User: How does a small protein grip a surface where lysines and arginines mix with small polar groups and scattered nonpolar side chains, many on loops? That is the problem at this site on a MOSC domain-containing protein from unclassified Chloroflexota.

The target is: MRKLEGIVEKILITPSGEKVSMEVDSGEITFEGLEGDCHSGLTLISHGRQPEYPKGTVISNLRQITILSAEELADIAADLQIPELDISWLSGNILVSGSPHLSLLPFGSRILFSGGVVLICSGENNPCSTPAKIVQSLYPEKTEISREFVRAAMHRRGIVAWVEHPGRINPGESFRIELPAAWDPIWVENEAS

The starting 63-residue minibinder is: FTFESVVDRFPEEEQRFMLAHKEEFLAGFEDWLEDNRDEIEENGLDEEEAWVDYLVPMYAPMR

In silico complex, binder last:
């Protein structure tokens, strides 16, 4: 059975100025992203995460919403030897189950929620130092979490997405994934990568 | 800390790429740091943590 379907477990927002997200009863999705979340907006101003542009360039916001996998979070927690890794500690927006390799979704994958919302994957959400410090502070008896976080979380810390079709997402809702078409060989080198 | 000790925080595939491009990463850090100083100071990151954040996006797979 393909792992191209799943269930929404939680929806969270990070209010402006906060470093952790908070659970909400449902997610209102507009073309700007998740209503109430600090990463919403049609555009963003480029910085270190978009190094191909001079600092301060206004570009389309393809990082409106983060989606994390319960299975991947459990794998990270196991590697860090902690009892849990909560999506809110990572400022996540949508927690899903049934997608144990969510972070490997290619750019352009469409995520179709049963209520009609469609999100497009713009790639994995790479770990960084701020969430690592938050997790370390929650387990002060562990001395190596900050040092080990990136190794444990890389390729497991969810995806970023932008909105194709707005609407509302509710916990318990199902979704399916449509992968992008395979690249035609004309666009790929004739060597292994 | 050293460049290598920061790189050791990453999975092995990422380590190989970073070590192969060490001089390029060393050359670019100060400009990146200046461009990102406000965020680094706001989040209370030390220089080692800044190096981690600098290396992560340079390693991202093709989109």
């Amino acid at each position: 059975m393909r792992k191209l379907e799943g269930i929404v477990e939680k929806i969270l927002i990070t209010p402006s100025g906060e470093k952790v997200s908070m659970e909400v009863d449902s997610g209102e999705i507009t073309f700007e992203g998740l209503e109430g979340d600090c990463h919403s907006g049609l555009t963003l101003i480029s910085h270190g995460r978009q190094p191909e542009y001079p600092k301060g360039t206004v570009i389309s916001n393809l990082r409106q919403i983060t989606i994390l996998s319960a299975e991947e979070l459990a794998d990270i927690a196991a590697d860090l030897q902690i009892p849990e890794l909560d999506i809110s500690w990572l400022s996540g927006n949508i927690l899903v189950s049934g997608s144990p390799h969510l972070s490997l979704l290619p750019f352009g994958s469409r995520i179709l929620f049963s209520g009609g919302v469609v999100l497009i994957c713009s790639g994995e959400n790479n770990p960084c130092s701020t969430p690592a410090k938050i997790v370390q502070s929650l387990y002060p008896e562990k001395t190596e979490i900050s040092r080990e976080f990136v190794r444990a979380a890389m390729h497991r810390r969810g995806i970023v997405a932008w909105v194709e079709h707005p609407g509302r997402i509710n916990p318990g809702e199902s979704f399916r994934i449509e992968l992008p078409a395979a690249w035609d060989p004309i666009w790929v080198e004739n060597e292994a990568s | 800390f050293t460049f290598e000790s920061v790189v050791d925080r990453f999975p092995e595939e990422e380590q190989r790429f970073m070590l192969a491009h060490k001089e390029e990463f060393l050359a670019g850090f100060e400009d990146w740091l200046e461009d990102n100083r406000d965020e680094i100071e706001e989040n209370g990151l030390d220089e080692e943590e800044a190096w981690v954040d600098y290396l992560v996006p340079m390693y991202a797979p093709m989109r």

Model: It has to cover nonpolar surface while giving polar groups partners to replace the water they lose. All structures and outcomes here come from computation, with nothing measured in an assay. Each round makes substitutions in the baseline, the best binder so far, and is compared with it.

User: What does E14D/E49Q/D53N do?

Model: It is predicted to diminish binding sharply. In the starting binder, Glu14 hydrogen-bonds to target His155, Glu49 forms a salt bridge with target Lys133, and Asp53 hydrogen-bonds to both the backbone and side chain of target Ser129. The variant cannot be placed reliably. Neutralizing two carboxylates and shortening another plausibly weakens these polar links, but their separate costs are unknown.

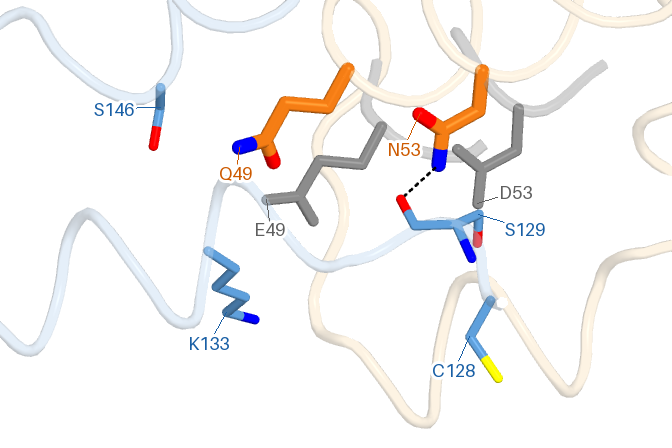
D53N and E49Q are shown near target Cys128, Ser129 and Lys133, with old side chains gray, new ones orange and target residues blue. Each close-up shows one of several predicted models, with close polar atoms joined by dashes; the text follows the consensus of the predictions, so the two can differ.

User: How about D8E/P11F/E14Y/W32A?

Model: This ranks far lower, with no dependable binding geometry. Binder Pro11 and Glu14 originally rest against target Met154, the Asp8 backbone bonds to target Arg151, and Trp32 grazes target Gly48. Two aromatic rings may crowd the methionine, while removing tryptophan could disturb the binder's fold.

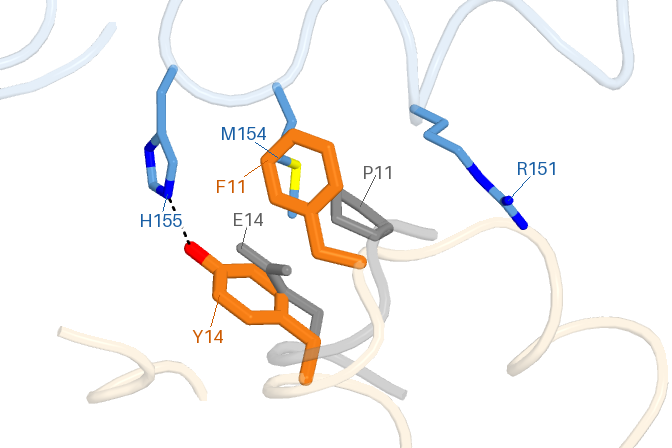
P11F and E14Y appear beside target Arg151, Met154 and His155.

User: And D35W/N36Q/M62V?

Model: These are predicted to destabilize the complex. Binder Trp35 keeps the contacts with target Lys55 and spreads over His47 and Gly48, but Gln36 loses the hydrogen bond that Asn36 makes to the target's Gly48 backbone. Binder position 62 stays out of steady contact. The added surface may not repay the lost bond.

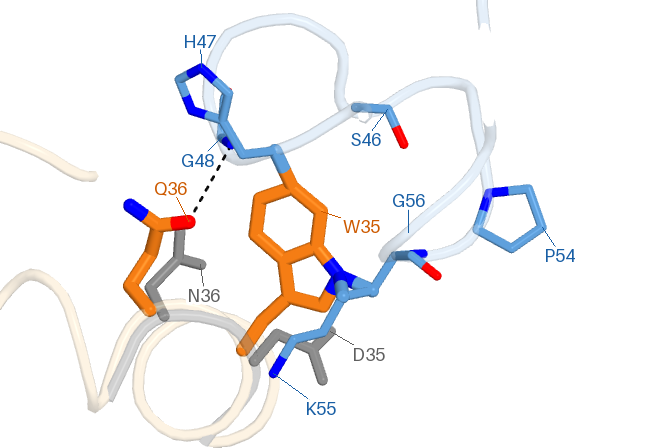
D35W and N36Q are drawn with target His47, Gly48 and Lys55.

User: What happens with P11I/E34M/D35P/D53L?

Model: Predicted binding diminishes greatly, and the arrangement of the complex is uncertain. Leucine cannot reproduce the side-chain hydrogen bonds from binder Asp53 to target Ser129. Pro35 may also distort the binder's second helix beside target Lys55, so there is more than one possible cause.

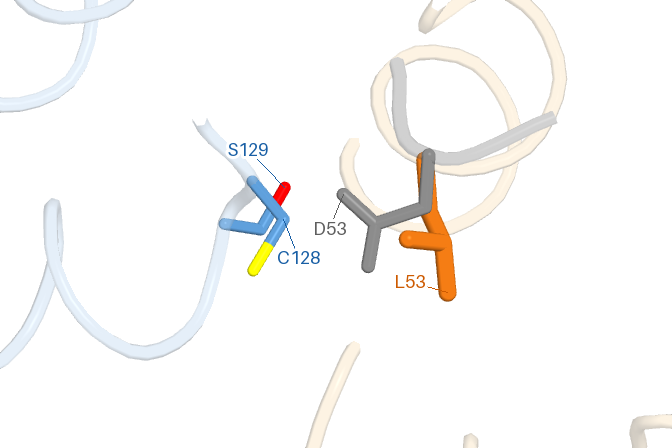
D53L is shown by target Cys128 and Ser129, with the variant laid onto the earlier design's pose.

User: Where does V52E/M62I/R63M land?

Model: It ranks lower. Binder Glu52 gains a hydrogen bond to target Ser129 and closer contact with Val150, while positions 62 and 63 only trade glancing contacts. However, binder Leu45 loses its packing against target Ser129 and Lys133, as does Glu49 against Lys133. The new carboxylate may unsettle its neighbors.

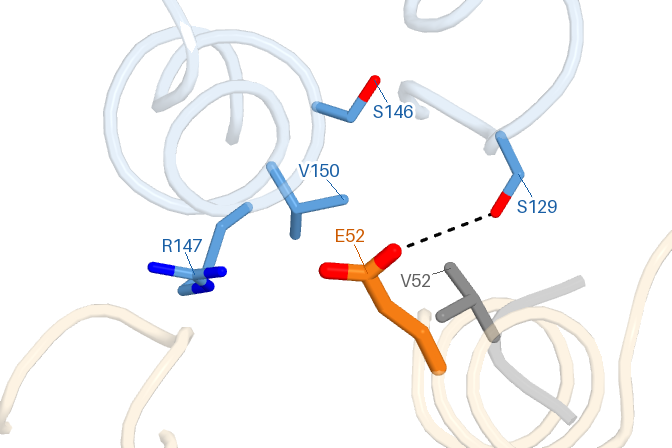
V52E is pictured among target Ser129, Arg147 and Val150.

User: What about R9Q/D35N/P57S?

Model: This round is predicted to boost binding, and all three substitutions enter the baseline. Binder Arg9 holds a positive charge close to target Arg147. Gln9 removes that charge while keeping the packing there and the backbone hydrogen bond with target Arg151. Binder Asn35 still touches target Lys55 but loses a backbone bond, and Ser57 gives up a faint contact with target Gly48. Relief of repulsion is the likeliest explanation, though it is not isolated.

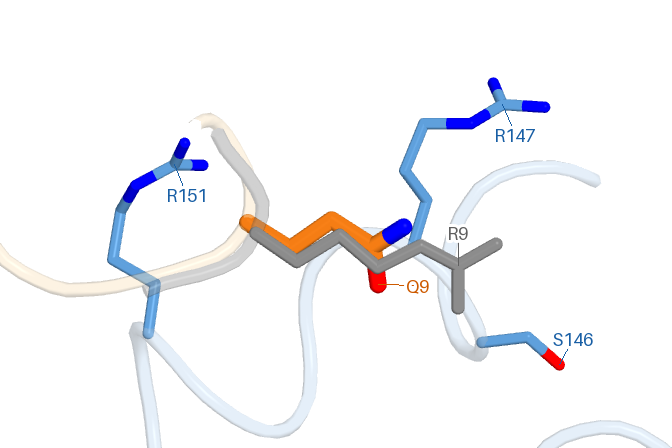
R9Q is shown with target Ser146, Arg147 and Arg151.

User: How does E14W/Q15P/G44L/E49R fare?

Model: It is predicted to destabilize the complex severely, leaving no trustworthy placement. Binder Glu49 pairs with target Lys133, so arginine would turn attraction into repulsion. Pro15 could also strain the binder's second helix, next to a bulky new Trp14.

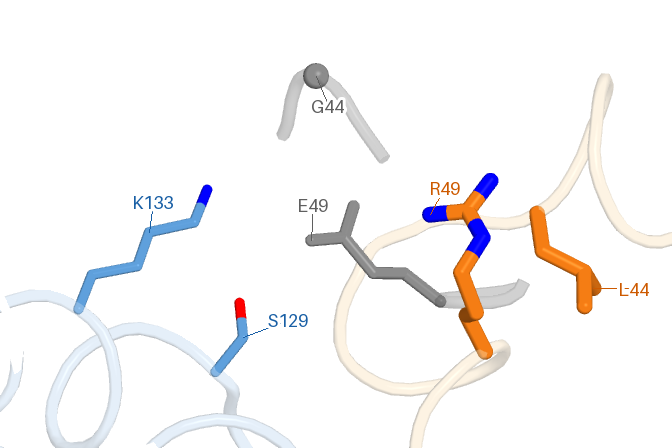
E49R and G44L appear near target Ser129 and Lys133.

User: What comes of N35D/G44D/E49D/D53E?

Model: The variant ranks much lower. Binder Asp49 keeps the salt bridge to target Lys133 but loses its packing and its backbone bond to target Ser129. Glu53 still hydrogen-bonds to that serine but no longer sits snugly against it. Binder Asp35 regains its bond to target Lys55, and Asp44 stays peripheral. This suggests that side-chain length matters at 49 and 53 even when charge is preserved.

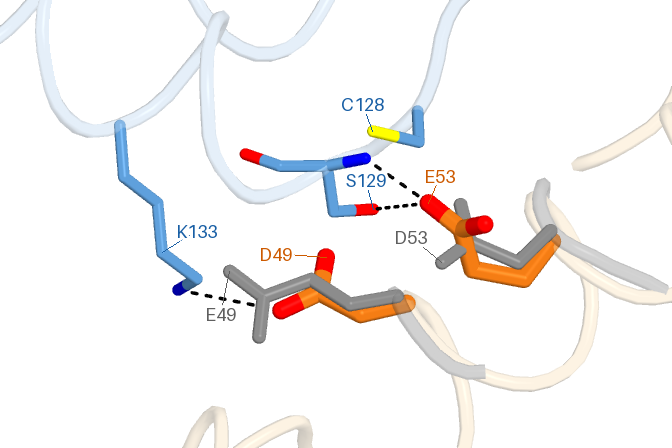
D53E and E49D are drawn beside target Cys128, Ser129 and Lys133.

User: And M18I/I40V/N43D?

Model: Its rank is about the same, so the baseline stays. Binder Asp43 converts a hydrogen bond with target Lys19 into a salt bridge and adds a bond to Thr130, while binder positions 18 and 40 make no lasting contact. The cost of stripping water from a carboxylate may offset the gains.

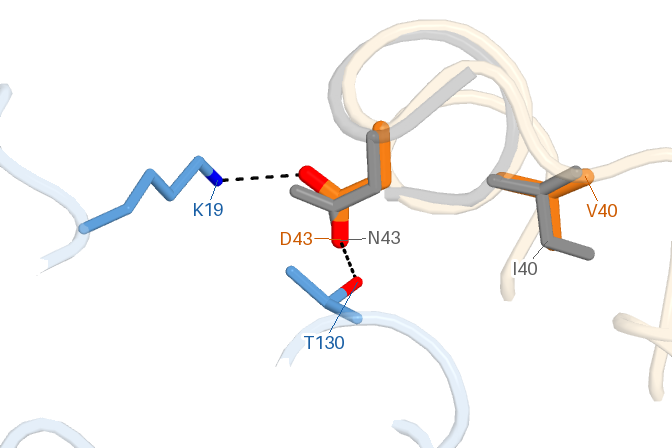
N43D and I40V are shown with target Lys19 and Thr130.

User: What is the prediction for Q9R/N43D/G44D/V56Q?

Model: Binding is predicted to diminish steeply. Binder Arg9 again brings like charge near target Arg147, and Gln56 trades target Asn126 for Pro127 and Val150. This time binder Asp43 bonds to target Thr130 without Lys19. The Asp44 backbone bonds to target Lys133, but binder Leu45 loses its packing there. Renewed repulsion probably contributes, alongside these rearrangements.

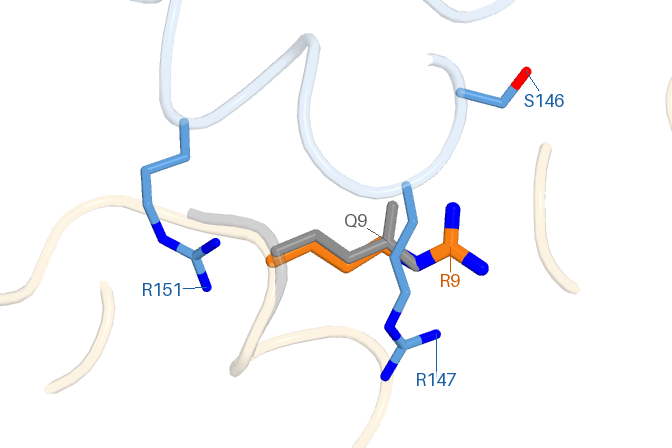
Q9R is pictured by target Ser146, Arg147 and Arg151.

User: How about E14P/M18I/E24Q/P61F?

Model: Together they are predicted to stabilize the complex, and all four are carried forward. Binder Phe61 lies against target Pro51 and Glu52, where Pro61 has no lasting contact, and aromatic faces generally suit proline rings. Binder Pro14 gives up the bond to target His155 but stays on Met154, while Ile18 and Gln24 remain off the interface. Elsewhere, binder Trp32 settles against target Gly48, and Val56 against target Val150 and Met154. Broader nonpolar contact may explain the gain, though no single substitution can be credited.

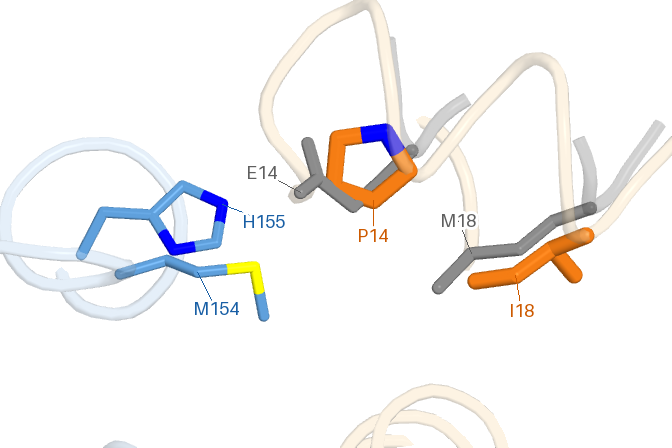
E14P and M18I appear with target Met154 and His155.

User: What does E12D/L33Y/Y54S do?

Model: Predicted binding is essentially unchanged, and the baseline is kept. None of these positions steadily touches the target, before or after. Binder Asn43 gains contact with target Thr130 while Trp32 loses its packing on target Gly48, changes that may cancel.

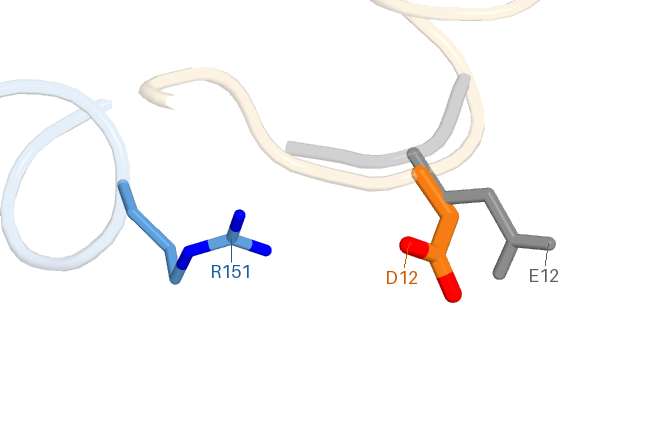
E12D is drawn with target Arg151.

User: And E13M/N43Q/E48W?

Model: That combination ranks far lower. Binder Glu48 forms a salt bridge with target Arg147, whereas Trp48 only leans against it. Binder Gln43 switches from target Lys19 to Thr130, and position 13 stays clear of the target. Two positive target residues thus lose polar partners, a plausible source of the drop.

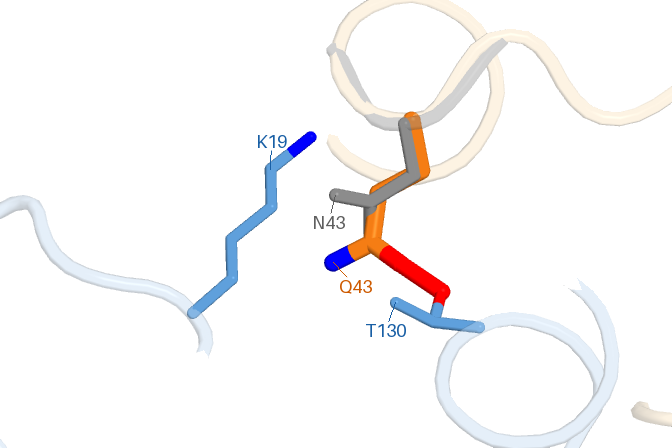
N43Q is shown near target Lys19 and Thr130.

User: What follows from P11I/L45W/E48I/E49L?

Model: A large destabilization is predicted, with no reliable structure for the complex. Nonpolar residues at binder positions 48 and 49 cannot form the salt bridges to target Arg147 and Lys133. Tryptophan may also be too large where binder Leu45 fits against target Ser129 and Lys133.

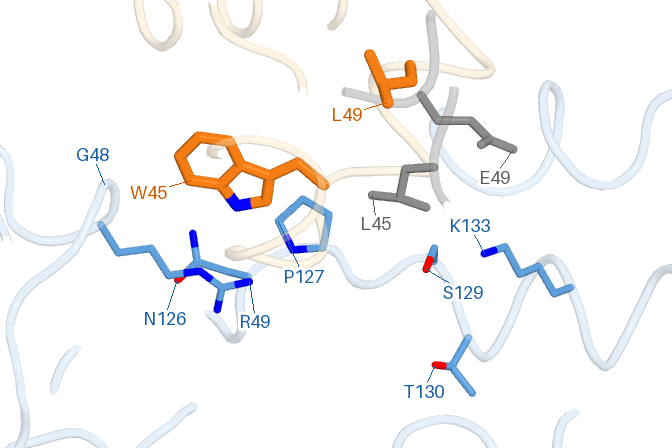
E49L and L45W are pictured with target Ser129, Thr130 and Lys133.

User: How does D8A/E34K/L45P/E48W compare?

Model: It is predicted to diminish binding greatly. Binder Trp48 again forfeits the salt bridge to target Arg147, and Pro45 only brushes target Lys133. Binder Glu49 also loses its backbone bond to target Ser129, although Ala8 keeps the one to Arg151. New contacts from binder Asp38 and Glu39 to target Lys55 and His47 apparently fail to compensate.

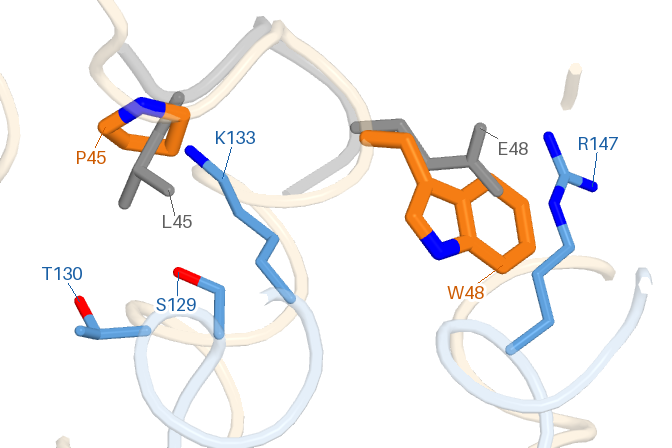
L45P and E48W appear beside target Ser129, Lys133 and Arg147.

User: What about D8W/G44E/Y59P?

Model: This one ranks lower. Binder Trp8 preserves the backbone bond to target Arg151, and Glu44 remains marginal. Pro59 loses the contact that Tyr59 makes with target Met154, and binder Val56 comes off that methionine too. Uncovering it, perhaps with proline distorting the third helix, is the likely cost.

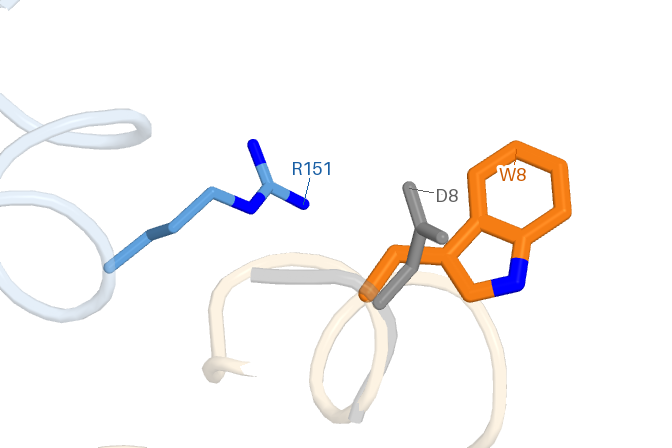
D8W is shown next to target Arg151.

User: Where does E34R/E49I/M58L/A60S rank?

Model: Far lower than the baseline. Binder Ile49 merely skims target Ser129, losing both the backbone bond there and the salt bridge to Lys133. Binder Arg34 and Leu58 shed faint contacts, while Ser60 gains a hydrogen bond to target Asn126. The loss of Glu49 seems the strongest explanation.

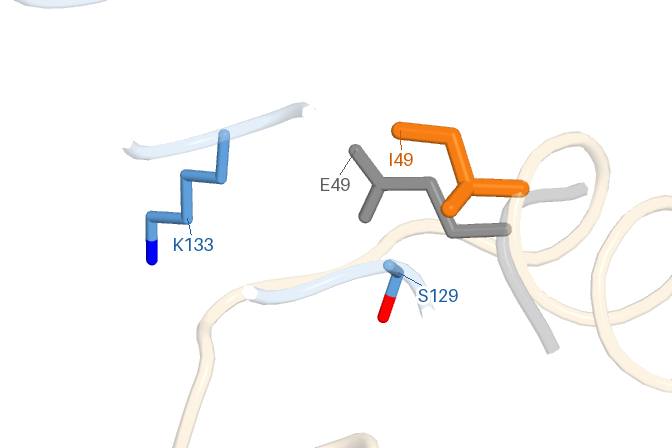
E49I is drawn with target Ser129 and Lys133.

User: What happens with E13T/N36Q/E39S/D53H?

Model: These substitutions are predicted to destabilize the complex heavily, and the binder's position becomes uncertain. His53 puts a bulkier, mostly neutral ring where aspartate bonds to target Ser129. Binder Gln36 may again miss the target's Gly48 backbone, but neither explanation is separately tested.

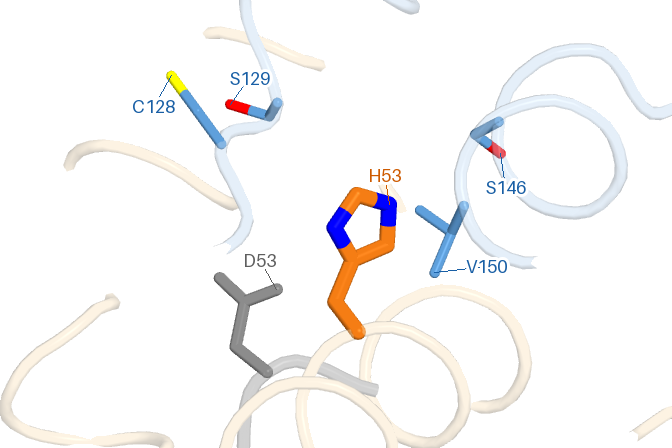
D53H is pictured among target Cys128, Ser129 and Val150.

User: Which design is best overall?

Model: The one combining R9Q/D35N/P57S with E14P/M18I/E24Q/P61F. It ranks far higher than the start, and its interface is predicted with confidence.

Its sequence is: FTFESVVDQFPEEPQRFILAHKEQFLAGFEDWLENNRDEIEENGLDEEEAWVDYLVSMYAFMR

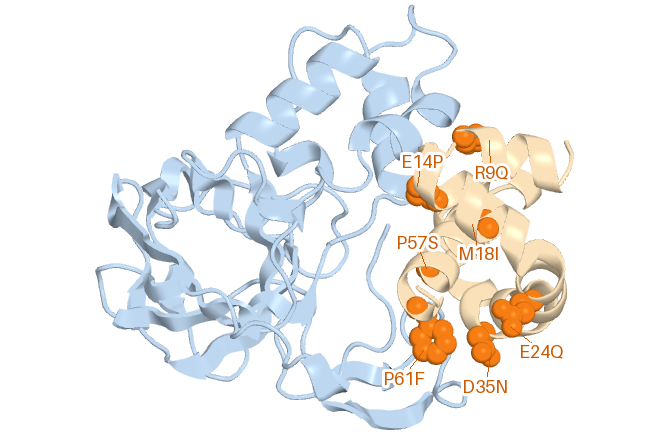
The whole final complex shows the target in pale blue and the binder in pale orange, with side chains that differ from the start as orange spheres.

User: So what does this target want from a binder?

Model: The predictions favor precisely placed carboxylates: binder Asp53 at target Ser129, Glu49 at target Lys133, and Glu48 at target Arg147, with a neutral Gln9 on the binder beside that arginine. Short polar groups supplement them, with binder Asn36 reaching the target's Gly48 backbone and asparagine or aspartate at 43 near target Lys19.

They also favor nonpolar cover. Binder Phe10, Pro11, Pro14, Val56 and Tyr59 surround target Met154, Leu45 fits against target Ser129 and Lys133, and Phe61 reaches target Pro51. Binder position 8 bonds through its backbone, so its side chain appears less important.

Because the substitutions come in groups, these preferences are inferences. They argue against positive charge near target Arg147, against neutralizing the binder's acids at 48, 49 and 53 or resizing the last two, and against proline at binder positions 45 and 59. Extra contacts elsewhere are not expected to repay the loss of these anchors.